# Side-chain preferences of a minibinder against a DUF217 family protein

A helical leucine, with an aspartate as its immediate neighbor, placed nonpolar and acidic surface side by side in the binding site of the target, a DUF217 family protein from Halobacteriales. All structures and outcomes described here were computed, not measured.

Target sequence: MADDTVTVTIETPDNRDEIEVVPEAIDVLNESDEGMPTVIGDLAMLGVAQQLHAVLHHAQGDIGVEESDANEQAMERTMELFEERFGQPFEEMMGHGH

Starting minibinder, 86 residues: MRRRRRRGRRARRLLLAIVAAASGDTGLDEIEEVLEDVEDPEEVRRLIRELAERLRGFFSRLYSMVREAIRNGDEDLEITITVRRN

Backbone model:
Amino acid sequence: MADDTVTVTIETPDNRDEIEVVPEAIDVLNESDEGMPTVIGDLAMLGVAQQLHAVLHHAQGDIGVEESDANEQAMERTMELFEERFGQPFEEMMGHGH
Amino acid sequence: MRRRRRRGRRARRLLLAIVAAASGDTGLDEIEEVLEDVEDPEEVRRLIRELAERLRGFFSRLYSMVREAIRNGDEDLEITITVRRN
Repeated sequence: MADDTVTVTIETPDNRDEIEVVPEAIDVLNESDEGMPTVIGDLAMLGVAQQLHAVLHHAQGDIGVEESDANEQAMERTMELFEERFGQPFEEMMGHGH
Repeated sequence: MRRRRRRGRRARRLLLAIVAAASGDTGLDEIEEVLEDVEDPEEVRRLIRELAERLRGFFSRLYSMVREAIRNGDEDLEITITVRRN
């Protein structure tokens, strides 16, 4: 492999994280020449949405009020962005239509 | 025109499989059907597996960063994702 990796940097005011990925793997997902940033954004949005969905589904009866509010806000914002980005609601993409 | 706003079925299935595999699930077992039309399914499977390994733990960390930003009262929820070619 002579080609460079792609570095994905994620920042918030308090946190920073980096990962490196092989661009050829991203190209497999790039079905309409949408570009590498678009594919990375799709992966991030989908991964966060799945994590939030799993947390809320698993902890329905055990989470405190403060943690529940944060999860609900994150879910709402994530699902809005998800629908805008993917053109369908998260649950339809998961294949659970029922 | 190939200007579909939504991901095609194959790309969607691969994205979901990668996310599942990066989270420790068996998502890569579910992609066999979508790889039947691909020129080099073994190469694609290898690339997807490598990507899932590099993303291992990434979505959990990203989720934690989202939760922390919301708890800090950032109503706009600003998370910057930068992609840089090396």

The binder's first helix lay against that leucine, target L43, and against target L29 and L46. Its third helix covered target V21 to V28, its fourth reached target V48 and L52, and its final strand paired with target T7 to E11. Each round mutated the baseline, the best design up to that point.

## Round 1: L15M/S60R/L77F

For this variant, predicted affinity stayed about level with the baseline, which was retained. Binder M15 kept the leucine's contacts with target L29 and L43 and also reached V39, D42 and L46. Binder R60 only grazed target Q51, as serine had, while F77 loosened the packing against target R77.

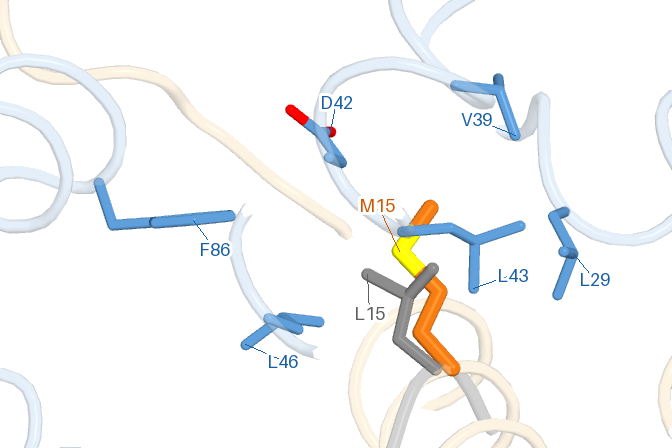
Binder L15M, with the old side chain in gray, the new in orange, and target residues including L29, D42, L43 and L46 in blue. These views use one predicted model apiece and draw its polar contacts as dashes; the description keeps to bonds found in a majority of the models.

## Round 2: L15M/L77F

Our model estimated that L15M/L77F did not appreciably change binding, and the baseline stood. Binder M15 again extended to target D42 and L46, whereas F77 lost steady contact. Comparison with round 1 suggested that S60R mattered little in this background.

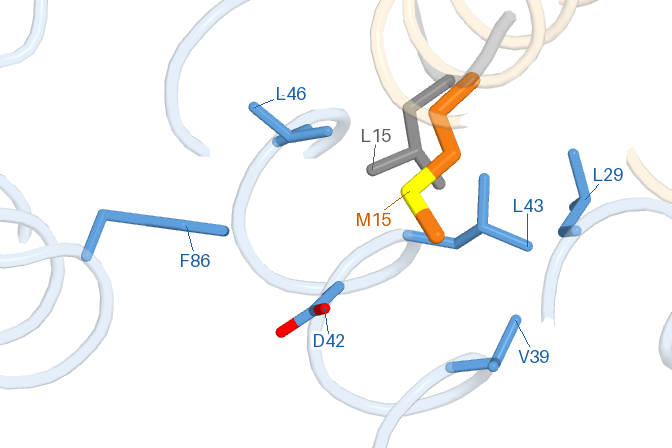
Binder L15M beside target L29, D42, L43 and L46.

## Round 3: R7L/S23F/E78V

Computed binding, given these mutations, stayed roughly level, so none was kept. Binder position 7 exchanged salt bridges with target E34 and D42 for packing on F86 and M93, while binder R5 took over the E34 bridge, perhaps compensating. Binder F23 newly met target Q50 and Q51; position 78 remained peripheral.

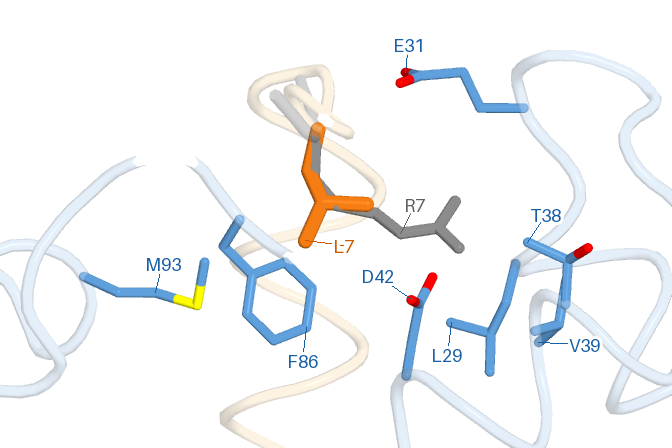
Binder R7L near target D42, F86 and M93.

## Round 4: R54Y/F59H/D76E/T82N

This set seemed to diminish predicted affinity greatly and was discarded. No reliable complex emerged, leaving only the former contacts as clues. Binder F59 had rested on target L43 and G47, a nonpolar surface that may suit histidine poorly, and R54 had hydrogen-bonded to the backbone of target E20. Binder T82 had paired with target T9, while D76 had no lasting contact.

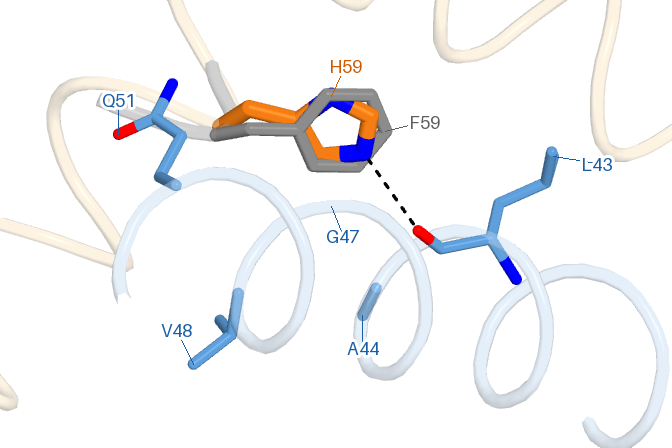
Binder F59H with target L43, A44, G47 and V48.

## Round 5: L14K/L47G/Y63A/R84H

For this variant, modelled affinity fell far below the baseline, which remained in place. Again the binder could not be placed reliably. Its L14 had covered target L29, its L47 target E24 and A25, and its Y63 target Q51, L52 and V55, so charging or truncating them plausibly removed useful packing. Binder R84 had bonded to target T7 through the backbone.

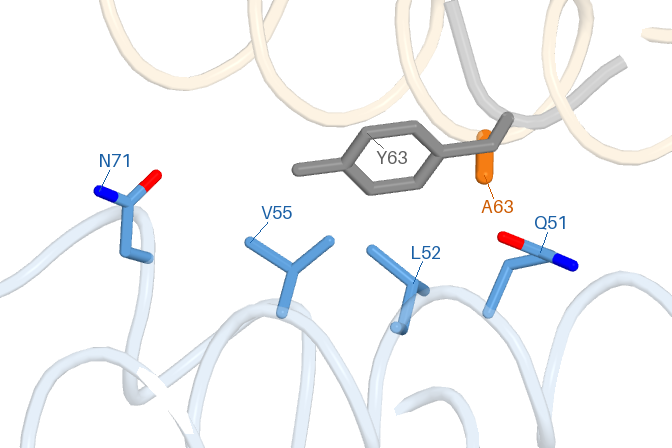
Binder Y63A with target Q51, L52, V55 and N71.

## Round 6: R7L/A20D/V44K

Our model estimated that R7L/A20D/V44K boosted binding, and it became the baseline. Binder D20 hydrogen-bonded to target Q50, where alanine had made no steady contact, and K44 preserved packing on target V28. Binder L7 gave up the salt bridges to lie on target F86, while binder R5 bridged to target D42. Since R7L had also appeared in a neutral set, its own contribution was uncertain.

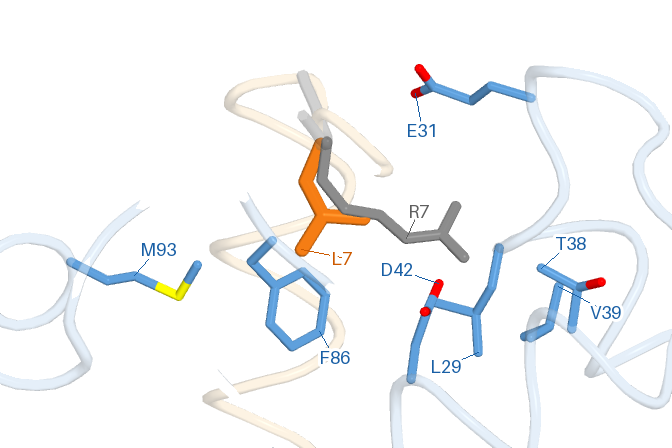
Binder R7L alongside target T38, D42 and F86.

## Round 7: L15M/S60R/Y63F/E78V

Predicted binding rose with these mutations, and all were carried forward. Without the hydroxyl, binder F63 lost the hydrogen bond to target N71 and packed against target L52 and V65. Binder R60 formed a salt bridge with target D62, M15 added contact with target D42, and V78 stayed marginal. Only Y63F was previously untested, but it may have acted together with the arginine.

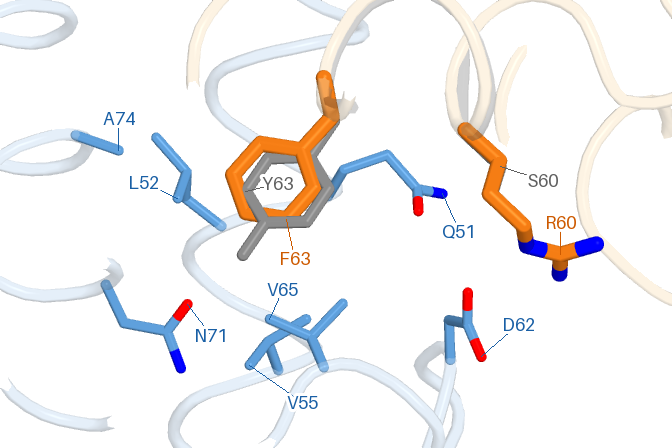
Binder Y63F and S60R among target L52, D62, V65 and N71.

## Round 8: A11G/M15R/R46K/I79V

These mutations seemed to diminish computed affinity and were dropped. Binder R15 kept the methionine's packing and added salt bridges to target E34 and D42, but placing charge among target leucines may have been costly. Binder G11 lost contact with target E31 and could have destabilized its own helix. Binder positions 46 and 79 had little or no contact throughout.

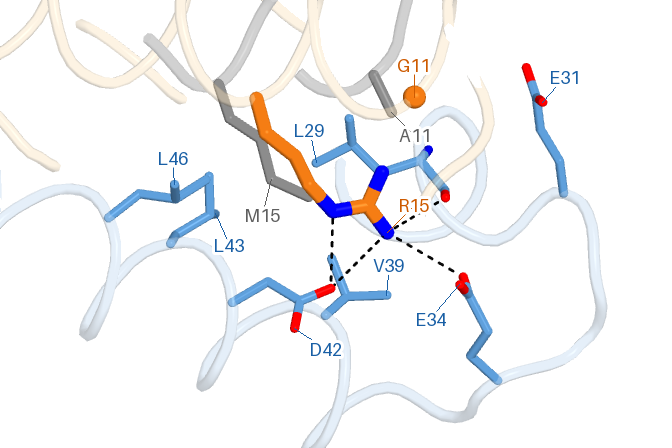
Binder M15R and A11G near target L29, E31, E34 and D42.

## Round 9: M15F/F58L/R61S

For this variant, expected affinity fell, leaving the baseline unchanged. Binder S61 replaced a salt bridge to target D17 with a hydrogen bond, possibly a poorer match for the carboxylate. Binder F15 touched the same residues as methionine, and L58 still met target I10 and I19, so their contacts revealed no clear defect.

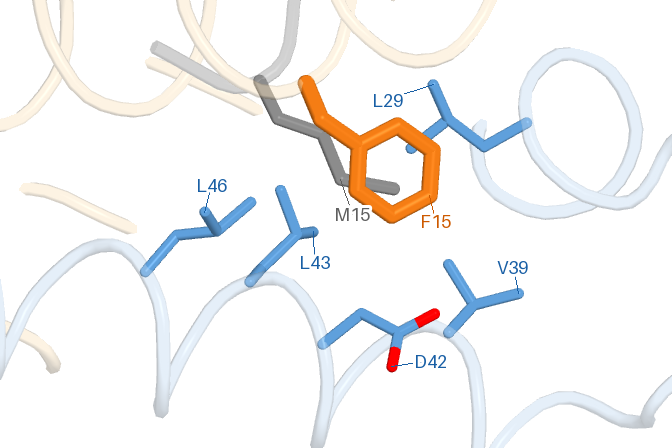
Binder M15F beside target L29, D42, L43 and L46.

## Round 10: I70S/R84N

Our model estimated that I70S/R84N left binding about the same, and it was not adopted. Binder S70 still touched target Q73 and A74 but no longer R77. Binder N84 retained the strand pairing with target T7, a backbone interaction that evidently did not require arginine.

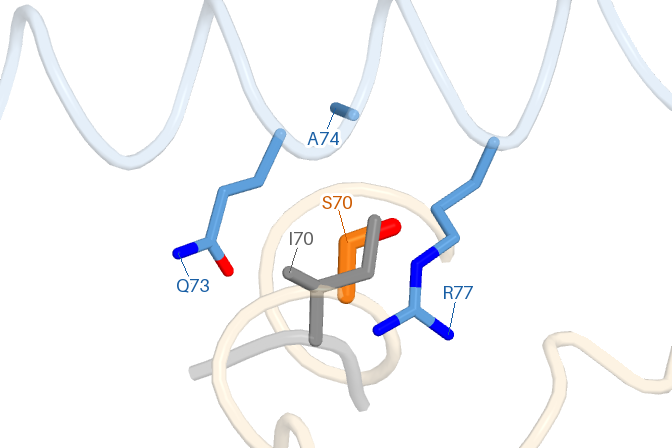
Binder I70S with target Q73, A74 and R77.

## Round 11: R12M/V66I

Modelled binding, given R12M/V66I, rose, and the pair entered the baseline. Binder M12 lost the arginine's hydrogen bond to the backbone of target M93 but packed on both M93 and M94. Binder I66 reached target A74, whereas valine had merely brushed target T78. Both added nonpolar contact, a likely source of the gain, though neither was tested alone.

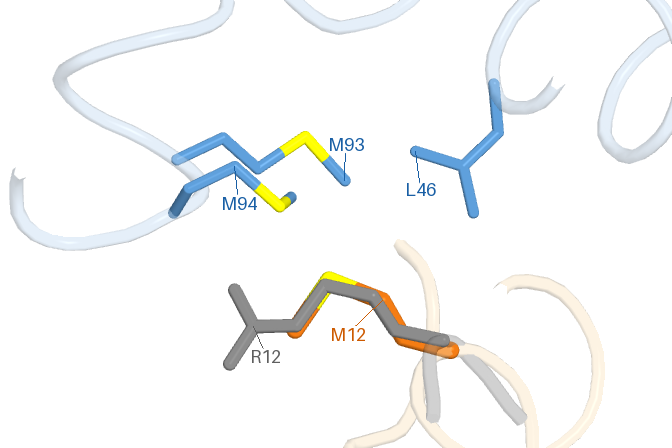
Binder R12M near target L46, M93 and M94.

## Round 12: R3E/A11K

R3E/A11K appeared to reduce predicted affinity sharply and was rejected. Binder A11 had sat against target E31; lysine instead bonded to target E34 and the L29 backbone. Nearby, binder R4, R5 and L7 lost contacts, suggesting that the longer side chain disturbed their loop. Binder position 3 made no steady contact, although glutamate might have been repelled by this acidic target.

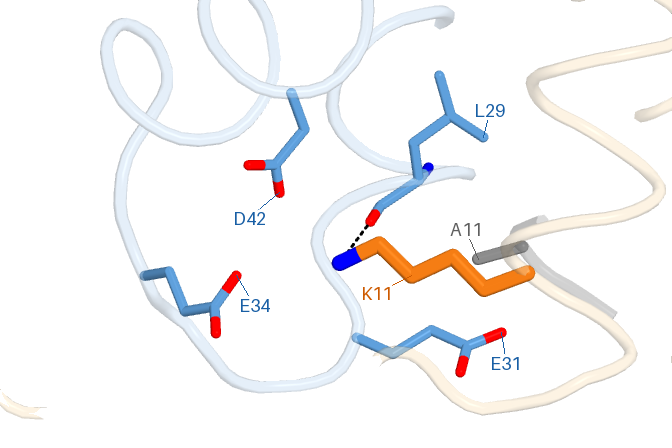
Binder A11K with target L29, E31, E34 and D42.

## Round 13: F63H/L77Y

For the F63H/L77Y variant, computed affinity fell, and the baseline held. By now binder F63 was nestled among target V48, L52, I63, A74 and M75, of which the more polar histidine retained only L52. That loss probably outweighed the packing of binder Y77 on target R77 and L81 and its hydrogen bond to T78.

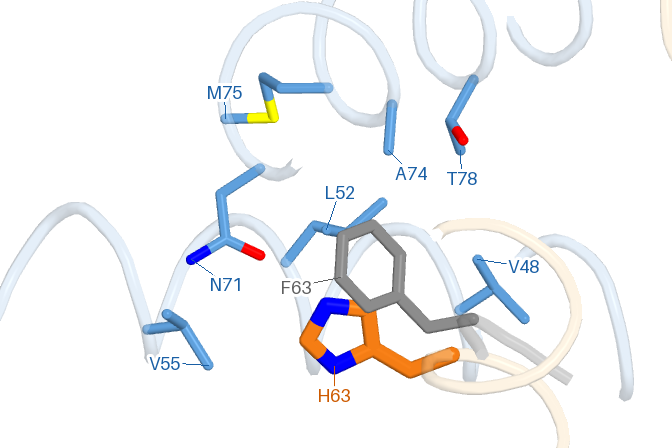
Binder F63H among target V48, L52, A74 and M75.

## Round 14: G57A/I81V

Our model estimated that G57A/I81V greatly diminished binding, so neither was kept. The binder shifted on the target, and its shorter V81 kept target I40 but lost P37. Binder G57 had only skimmed target D62, yet alanine may have restricted its loop. These local changes did not readily explain so large a drop.

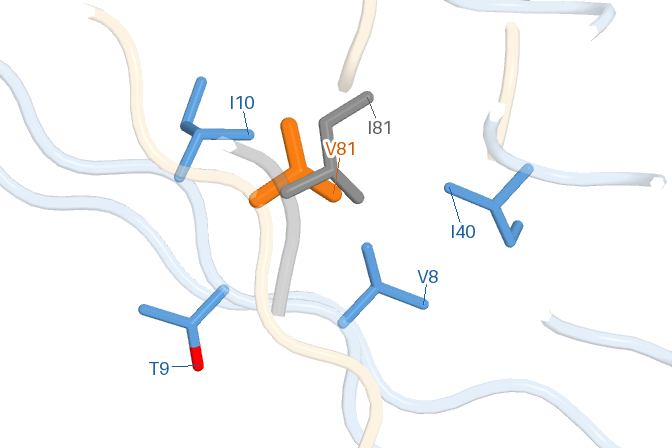
Binder I81V near target V8, I10 and I40, with the old binder laid onto the new pose.

## Round 15: M15H/F63D

Predicted binding dropped steeply with M15H/F63D, which was discarded. Binder H15 retained target L46 but lost L29, D42 and L43. Binder D63 gave up the phenylalanine's packing and scarcely reached target Q51. Polar side chains were presumably ill suited to these largely hydrophobic patches.

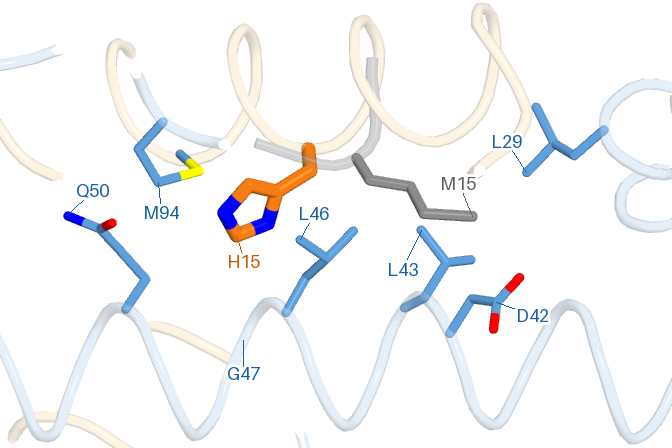
Binder M15H beside target L29, D42, L43 and L46.

## Round 16: R10Q/L14Y/L16Y/V83T

This set seemed to weaken modelled affinity severely and was not retained. Binder Y16 hydrogen-bonded to the backbone of target M93 but lost the leucine's packing on L46 and Q50, perhaps through excess bulk. Binder T83 introduced a hydroxyl among nonpolar target V6, V8, M36 and P37, another possible cost. Binder Y14 added target V28 to its L29 contact, and position 10 stayed peripheral.

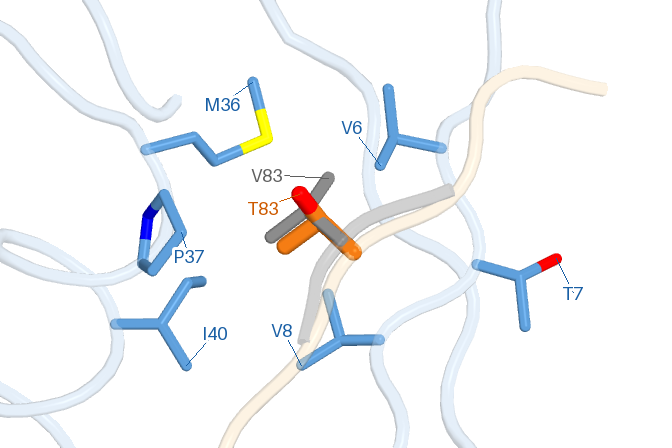
Binder V83T among target V6, V8, M36 and P37.

## The resulting design

The round 11 design was the best overall, with predicted binding far above the start. It carried R7L/R12M/L15M/A20D/V44K/S60R/Y63F/V66I/E78V.

Final sequence: MRRRRRLGRRAMRLMLAIVDAASGDTGLDEIEEVLEDVEDPEEKRRLIRELAERLRGFFRRLFSMIREAIRNGDEDLVITITVRRN

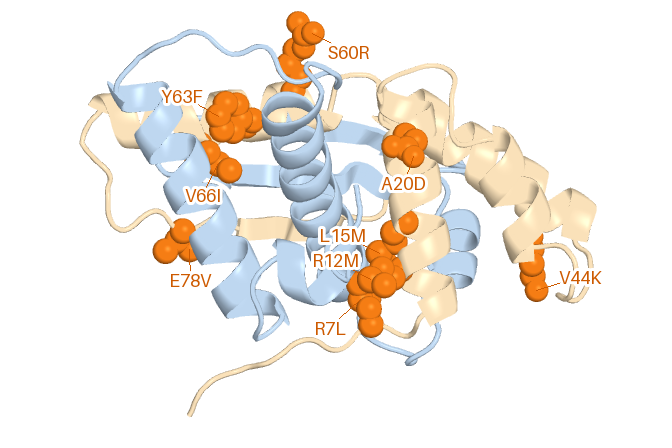
The final complex, with the target in pale blue, the binder in pale orange, and side chains differing from the start as orange spheres.

## What the target wanted from a binder

Because mutations came in groups, preferences at single positions remained inferences. The predictions favored flexible nonpolar side chains on the binder's first helix: methionine or leucine at 15 against target L29, L43 and L46, leucines at 14 and 16, and methionine at 12 against target M93 and M94, with a small alanine at 11. On the fourth helix they favored binder F58, F59, F63 and I66, with F63 filling the hydrophobic patch around target V48, L52 and M75. The binder's strand paired with the target backbone, supported by binder I81 and V83.

Around this core, the favored design set binder R5, R60 and R61 against target carboxylates, although new salt bridges did not guarantee a predicted gain. The predictions disfavored sets that put polar or charged residues at binder positions 15, 59, 63 or 83, placed aromatics at 14 to 16, shortened I81, or replaced A11 or G57.